Student: What surface does this 76-residue minibinder cover on its target, a bacterial DUF5615 domain-containing protein?

The target sequence: MDYATAGHRPAKVLIDECLSPTLALLARRRGLSASTHVRWIGLGGEGDWRVVGYAIEQGFALVTNNRTDFTRLLAHEPNHPGLICINVAHGRNSLHVQQKLFAHALNEIGTERLPGTIVDVTLDTDGTVRITGSASHRMTQGRACGNTAGN

The starting binder: RPRAELLGAELADDNSLVLTFRFEGLEQEVTIPEDQGSNDSTYTVELTAADGTTRTLTFPDRLIRPDETVTLDVNN

Predicted starting complex, target first:
């Protein structure tokens, strides 16, 4: 069906190795019942390329704290299932903070907005949680990601 | 040394972590409140032994799995 994910939004996330596996438990509790962590599926220690390839193949939105590497890897995948970046200032990256930011992201973005979207969840130094990049779904255009012509 | 089995892990509605262990024939749940999490990536829990005494178990959070048993050595 041409709308394989349109009427059935991504229902699962794949938690990157550097984030706590409890984020996958949190996702499952919030209705993303097939969510998992790279270590649970034998991808622990694998290169980011393999993690991204698996996520795209299996329909997982990715959750990472390494925005730069994952956005680069997804630059050539305009129909990726979504990326959630957990951005925490140095010294604030505790288990509790990871869970708080991720829970906040799940509350705000809804699962229907993830395909083709990069969402940044940031803990500011004053303790405020900010979510940015919650743009409309660009995947309706069906074109290559990135504006090569810009002009 | 005594060994325990971590049988499963779930988050409760209040975001506390509920771990199910089997130790010396006893299945028991240990609940770690959300606000008692630390900056390190380990958990320390107390398990009740068959003789009624308590034993400690410390393990890294990376061993938490939802549906797979993990065998752990218990201190003391």
């Amino acid at each position: 069906m041409d709308y394989a994910t349109a009427g059935h939004r991504p229902a699962k996330v794949l938690i990157d190795e550097c984030l706590s596996p409890t984020l996958a438990l949190l996702a499952r509790r919030r209705g993303l019942s097939a969510s998992t962590h790279v270590r649970w599926i034998g991808l622990g220690g694998e290169g980011d390329w393999r993690v991204v390839g698996y996520a795209i193949e299996q329909g997982f939105a990715l959750v990472t704290n390494n925005r730069t590497d994952f956005t680069r890897l997804l630059a050539h995948e305009p129909n990726h299932p979504g990326l959630i970046c957990i951005n925490v200032a140095h010294g604030r990256n505790s288990l509790h903070v990871q869970q708080k930011l991720f829970a906040h992201a799940l509350n705000e973005i809804g699962t229907e907005r993830l395909p083709g979207t990069i969402v940044d969840v940031t803990l500011d130094t004053d303790g405020t949680v900010r979510i940015t990049g919650s743009a409309s779904h660009r995947m309706t255009q069906g074109r290559a990601c990135g504006n090569t012509a810009g002009n | 040394r005594p060994r325990a089995e971590l049988l499963g892990a779930e988050l409760a509605d209040d975001n506390s972590l509920v771990l199910t262990f089997r130790f010396e024939g006893l299945e028991q749940e240990v609940t770690i409140p959300e606000d008692q999490g630390s900056n390190d990536s380990t958990y320390t829990v107390e398990l009740t032994a068959a003789d009624g005494t308590t034993r400690t178990l410390t393990f890294p959070d990376r061993l938490i799995r939802p549906d797979e048993t993990v065998t752990l050595d218990v201190n003391n």

Tutor: It covers a mostly helical patch, where the target's T22, L25, L26, W40 and L95 offer nonpolar surface among the arginines R28, R29 and R39. All structures and outcomes here are computed, and nothing about binding comes from measurement.

Student: Each step is compared with the parent, the best design so far. What does L17T do to the starting binder?

Tutor: It ranks far worse. L17, on the binder's second strand, rests against target T22, and with threonine the binder has no reliable placement. A shorter, more polar side chain probably cannot supply that packing.

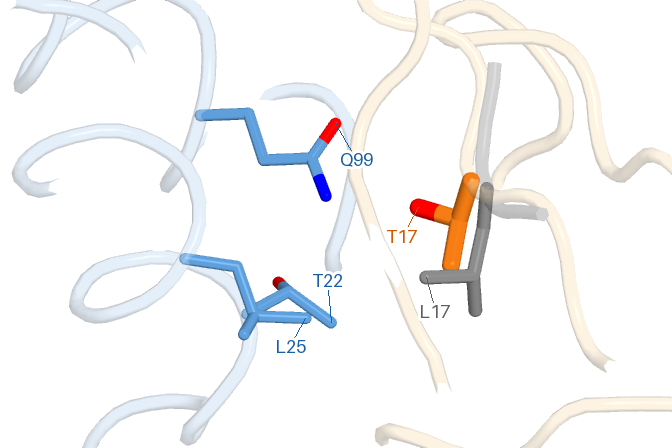
L17T near target T22, L25 and Q99, with the old side chain gray, the new one orange and target residues blue. Only one of the repeated predictions is pictured each time, with dashes for its possible hydrogen bonds; the text goes by what most predictions agree on, which may be fewer bonds.

Student: What about L11P, on the first strand?

Tutor: It comes out behind in the prediction. Leucine lies against target L25 and L26, whereas the proline variant cannot be placed with confidence. Proline lacks a backbone NH, so it may disturb the strand as well as the hydrophobic contact.

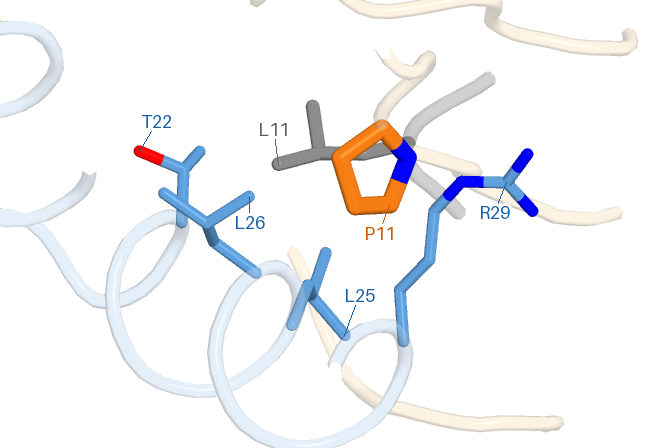
L11P with target T22, L25, L26 and R29.

Student: And P66V+D67Q?

Tutor: The predicted effect is strongly negative. In this binder loop, P66 sits against target R28 and W40, while D67 has no steady partner. The variant's docking is uncertain. Losing proline's rigidity could loosen the loop, but neither substitution is tested alone.

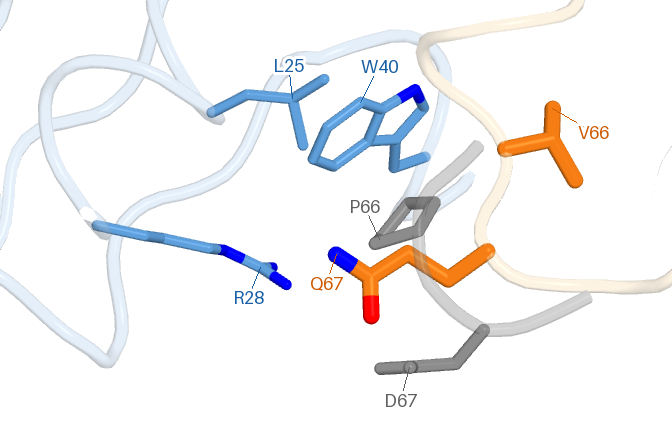
P66V+D67Q laid onto the parent's pose, with target L25, R28 and W40.

Student: How does N15D fare?

Tutor: It ranks better and becomes the parent. On the second strand, asparagine only grazes target L26, while aspartate forms a salt bridge with target R30. That charge pairing plausibly explains the gain, even though binder E34 stops packing against target H96.

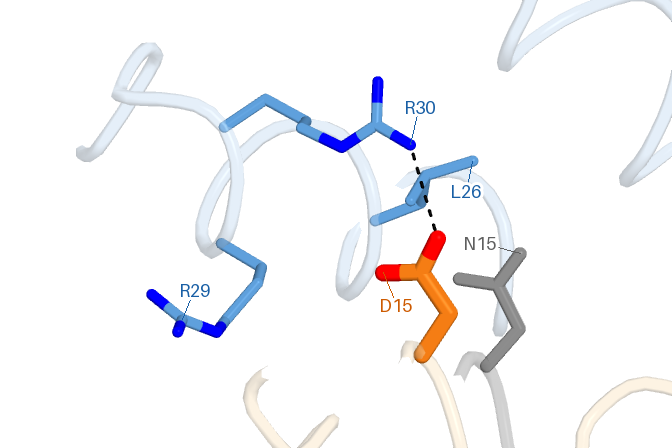
N15D with target L26, R29 and R30.

Student: What does aspartate do in L11D?

Tutor: It is predicted to destabilize the complex. Aspartate touches target L26 and R29 but gives up leucine's contact with L25, and binder R65 loses its hydrogen bond to the backbone of target R39. A carboxylate probably suits these leucines poorly, despite the nearby arginine.

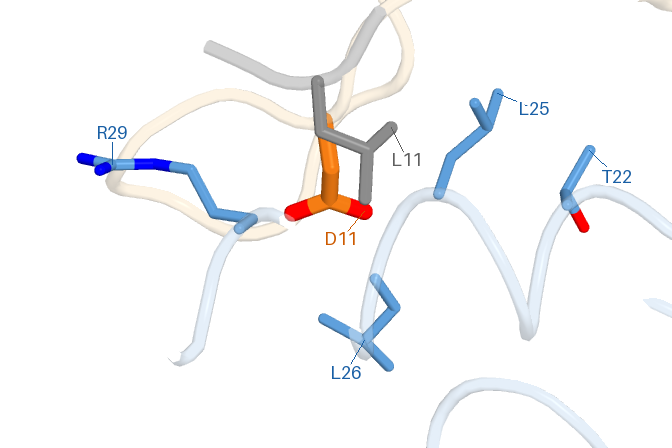
L11D beside target T22, L25, L26 and R29.

Student: What happens with D61M?

Tutor: It falls far behind in the prediction. The binder's loop residue D61 hydrogen-bonds to target S20 and packs against S20 and L95. With methionine, no dependable arrangement emerges, perhaps because the carboxylate that accepts the hydrogen bond is gone.

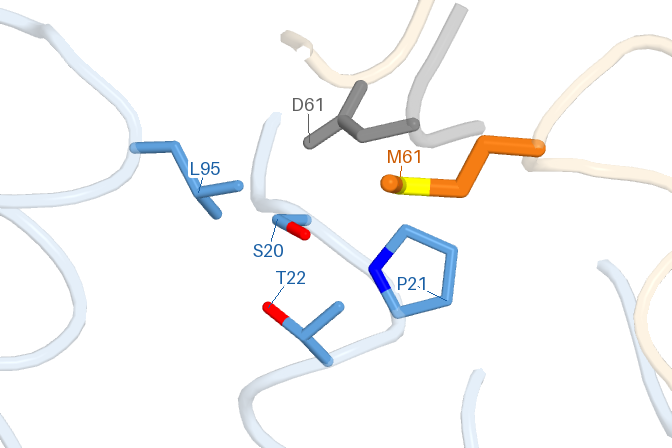
D61M with target S20, P21, T22 and L95.

Student: And L11M?

Tutor: This ranks far better, so the parent now carries N15D+L11M. Methionine keeps leucine's contacts with target L25 and L26 and also reaches T22 and R29. Its longer, flexible side chain seems to spread across the helix while staying nonpolar.

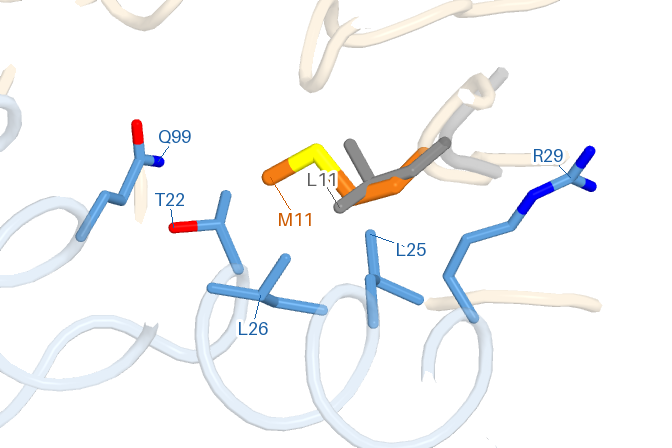
L11M with target T22, L25, L26, R29 and Q99.

Student: How about E10V+S38L?

Tutor: The pair is predicted to destabilize the complex greatly. Binder E10, on the first strand, brushes target L25, and binder S38, in a loop, brushes target L95. The variant has no trustworthy pose, and such light contacts do not explain why.

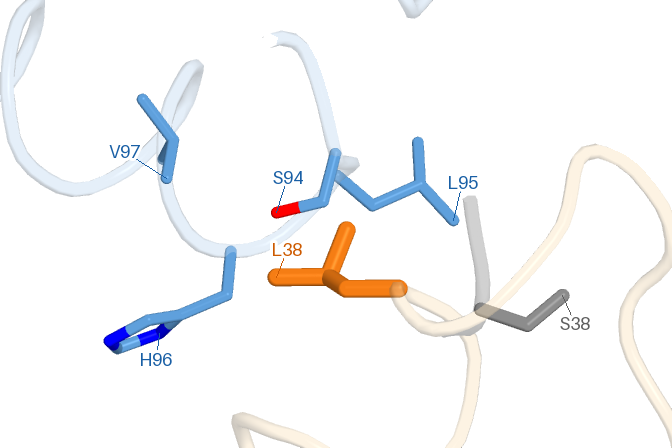
S38L laid onto the parent's pose, with target S94, L95, H96 and V97.

Student: What comes of S41E+I64D?

Tutor: It ranks far worse. In the parent, the backbone of I64 hydrogen-bonds to target W40, and S41 makes no lasting contact. The variant sits differently, with neither loop position steadily touching the target. Either new charge, or the loss of isoleucine, could be responsible.

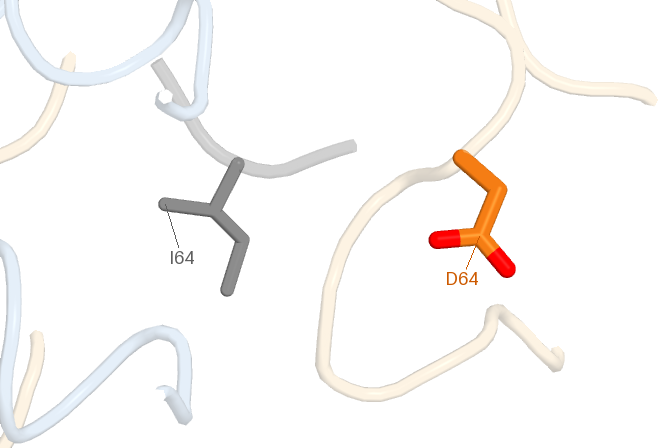
I64D, with the old binder laid onto the new pose and no target residue close enough to draw.

Student: And S41V by itself?

Tutor: Its predicted effect is negative. Valine just reaches target L95, where serine has no steady contact. That does not account for the decline, though a beta-branched residue might suit this loop poorly.

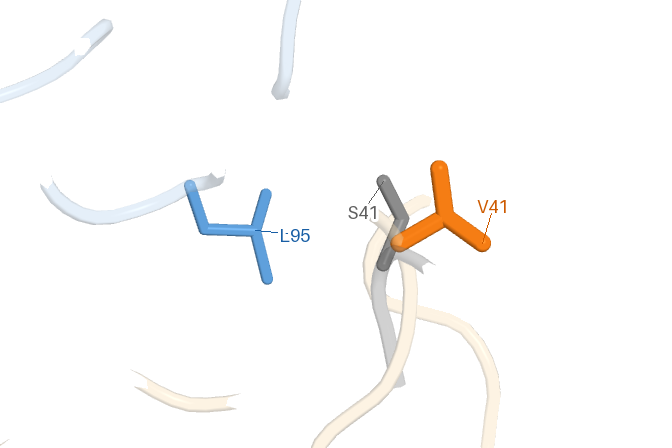
S41V with target L95.

Student: What does Y43N do?

Tutor: It comes out behind in the prediction. Y43, on the binder's fourth strand, lies against target T22 and L95. Asparagine holds neither contact, presumably because it is too short, and binder D61 also loses touch with target L95.

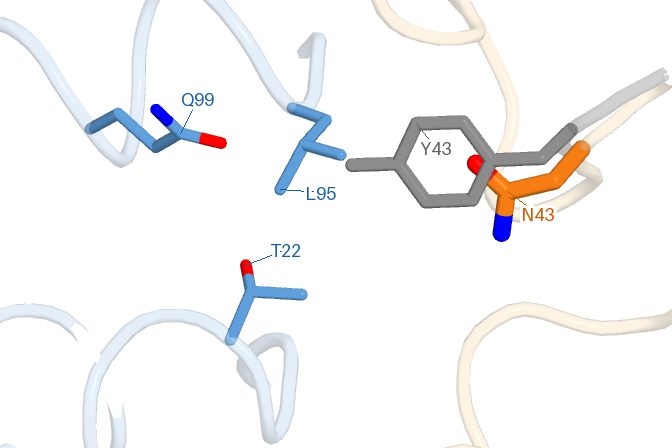
Y43N with target T22, L95 and Q99.

Student: How does D13S compare?

Tutor: It ranks about level, so the parent stays. The salt bridge from the binder's loop residue D13 to target R29 gives way to a faint touch from serine. That bridge apparently adds little, as is common when water competes for charged groups.

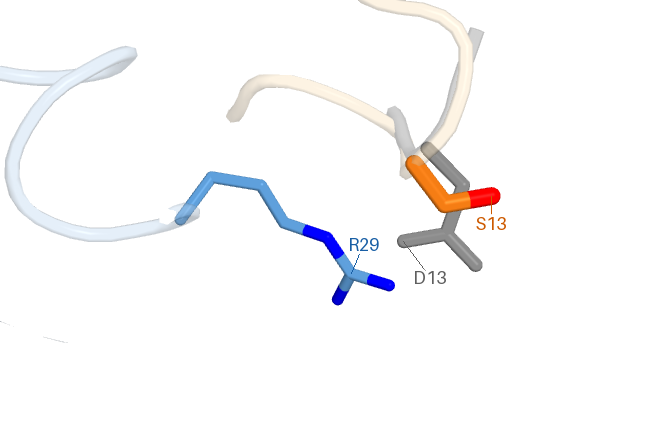
D13S with target R29.

Student: What about S41M+Y43Q?

Tutor: The pair comes out ahead in the prediction and is carried forward. Unlike serine, M41 packs against target S20 and L95, while Q43 only skims T22 and L95, the target residues that tyrosine covers. Elsewhere, binder D15 gains a backbone hydrogen bond to target Q99, binder E34 hydrogen-bonds to target H96, and binder I64 meets target T22. Methionine may take over some of tyrosine's packing, but the credit belongs to the pair.

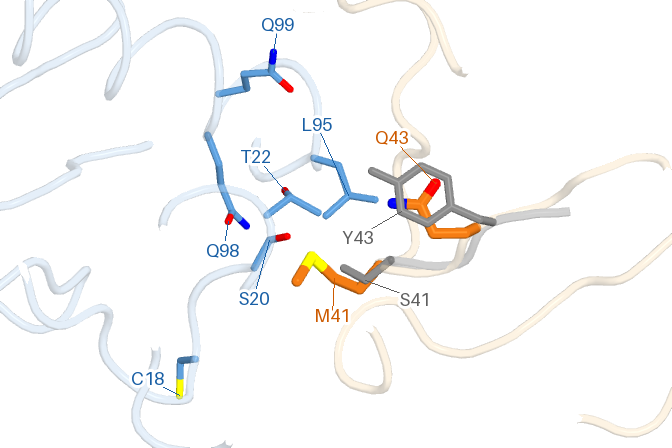
S41M+Y43Q with target C18, S20, T22, L95, Q98 and Q99.

Student: On that parent, what does M11Q do?

Tutor: It ranks far worse. Binder M11 now touches target T22, L25, L26, R29 and Q99, and glutamine leaves the binder's position unresolved. The two side chains have similar reach, which suggests that nonpolar character matters here.

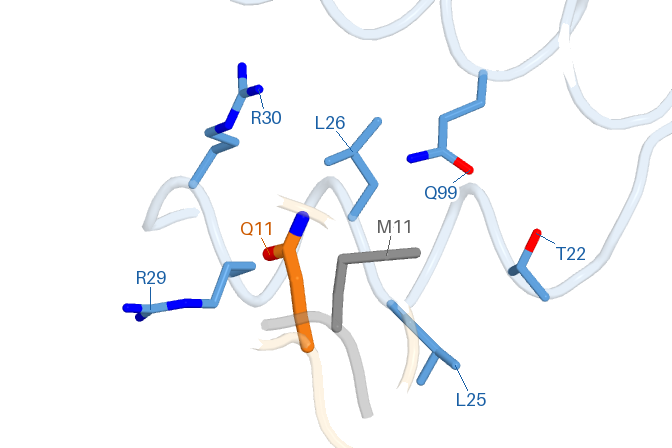
M11Q laid onto the parent's pose, with target T22, L25, L26, R29, R30 and Q99.

Student: And M11I+R65P?

Tutor: The predicted effect is large and negative. Isoleucine keeps target L25, L26 and R29 but misses T22 and Q99. In the binder's loop, R65 leans on target W40, which proline hardly reaches, and binder I64 loses target T22. Shorter reach at 11 and a constrained backbone at 65 could both contribute.

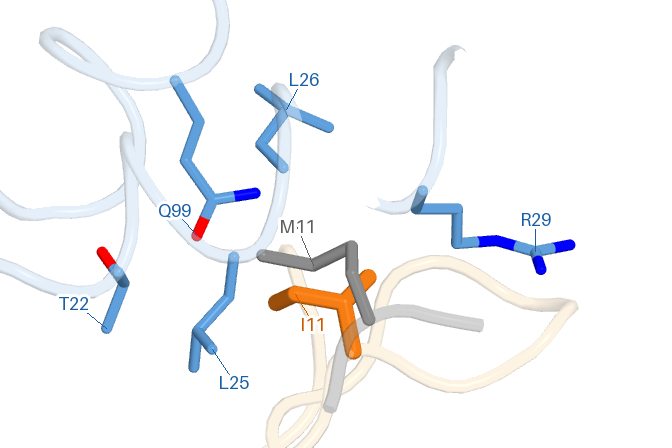
M11I with target T22, L25, L26, R29 and Q99.

Student: What happens with E34N?

Tutor: It is predicted to destabilize the complex severely. The binder's loop residue E34 hydrogen-bonds to target H96 through both backbone and side chain, and the variant cannot be docked with confidence. Asparagine, shorter and uncharged, may fail to preserve that geometry.

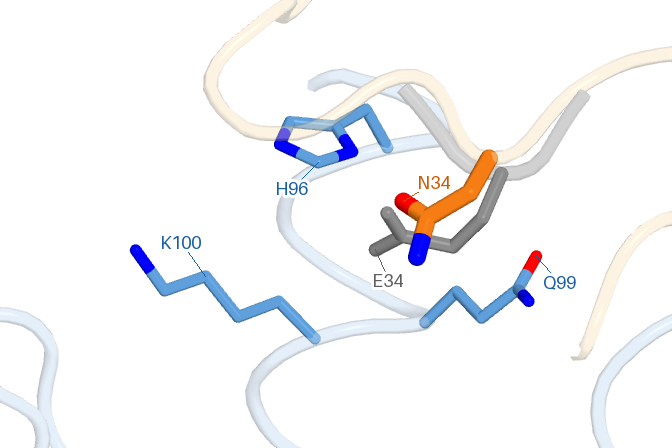
E34N laid onto the parent's pose, with target H96, Q99 and K100.

Student: And D61I?

Tutor: It ranks worse. Isoleucine still rests on target L95 but loses aspartate's hydrogen bond to target S20, and binder I64 parts from target T22. Together with D61M, this suggests that nonpolar packing cannot replace the polar contact.

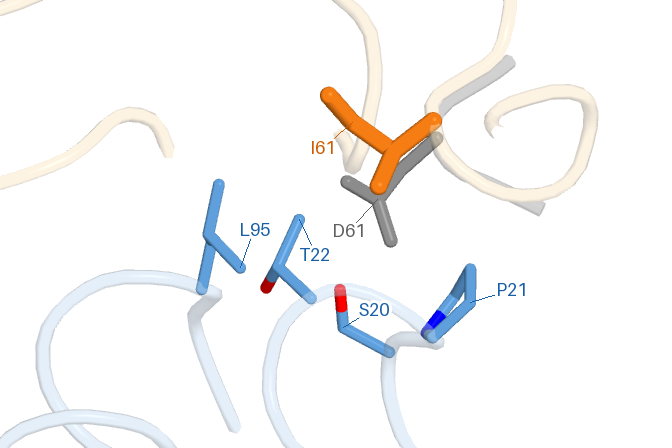
D61I with target S20, P21, T22 and L95.

Student: Which design is best overall?

Tutor: The one carrying L11M+N15D+S41M+Y43Q, which ranks far better than the start and has a confidently predicted interface.

Its sequence: RPRAELLGAEMADDDSLVLTFRFEGLEQEVTIPEDQGSNDMTQTVELTAADGTTRTLTFPDRLIRPDETVTLDVNN

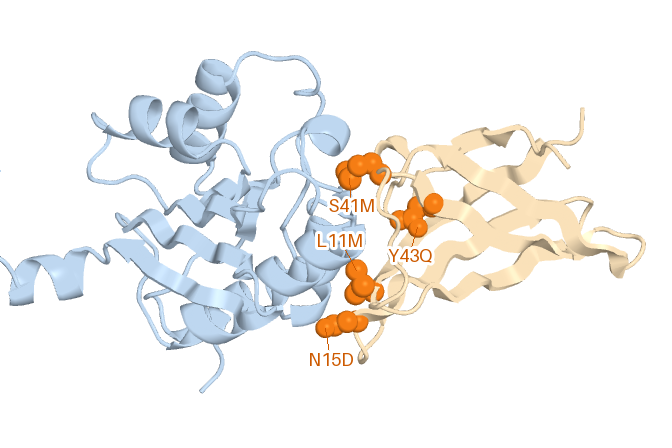
The whole final complex, with the target pale blue, the binder pale orange and side chains that differ from the start as orange spheres.

Student: So what does this target want from a binder?

Tutor: The predictions favor nonpolar packing on the target helix bearing T22, L25 and L26, with a long, flexible methionine at binder position 11 and leucine at 17. Near target S20 and L95, they favor binder M41 and Q43 as a pair. They also favor acidic side chains at specific binder sites: D15 for target R30, E34 for target H96 and D61 for target S20, whereas position 13 tolerates serine. The binder's I64, R65 and P66 meet target W40 and look worth keeping, although they are changed only in paired substitutions.

The predictions disfavor proline, aspartate or glutamine at binder position 11, threonine at 17, asparagine at 34 or 43, valine at 41, and nonpolar replacements at 61.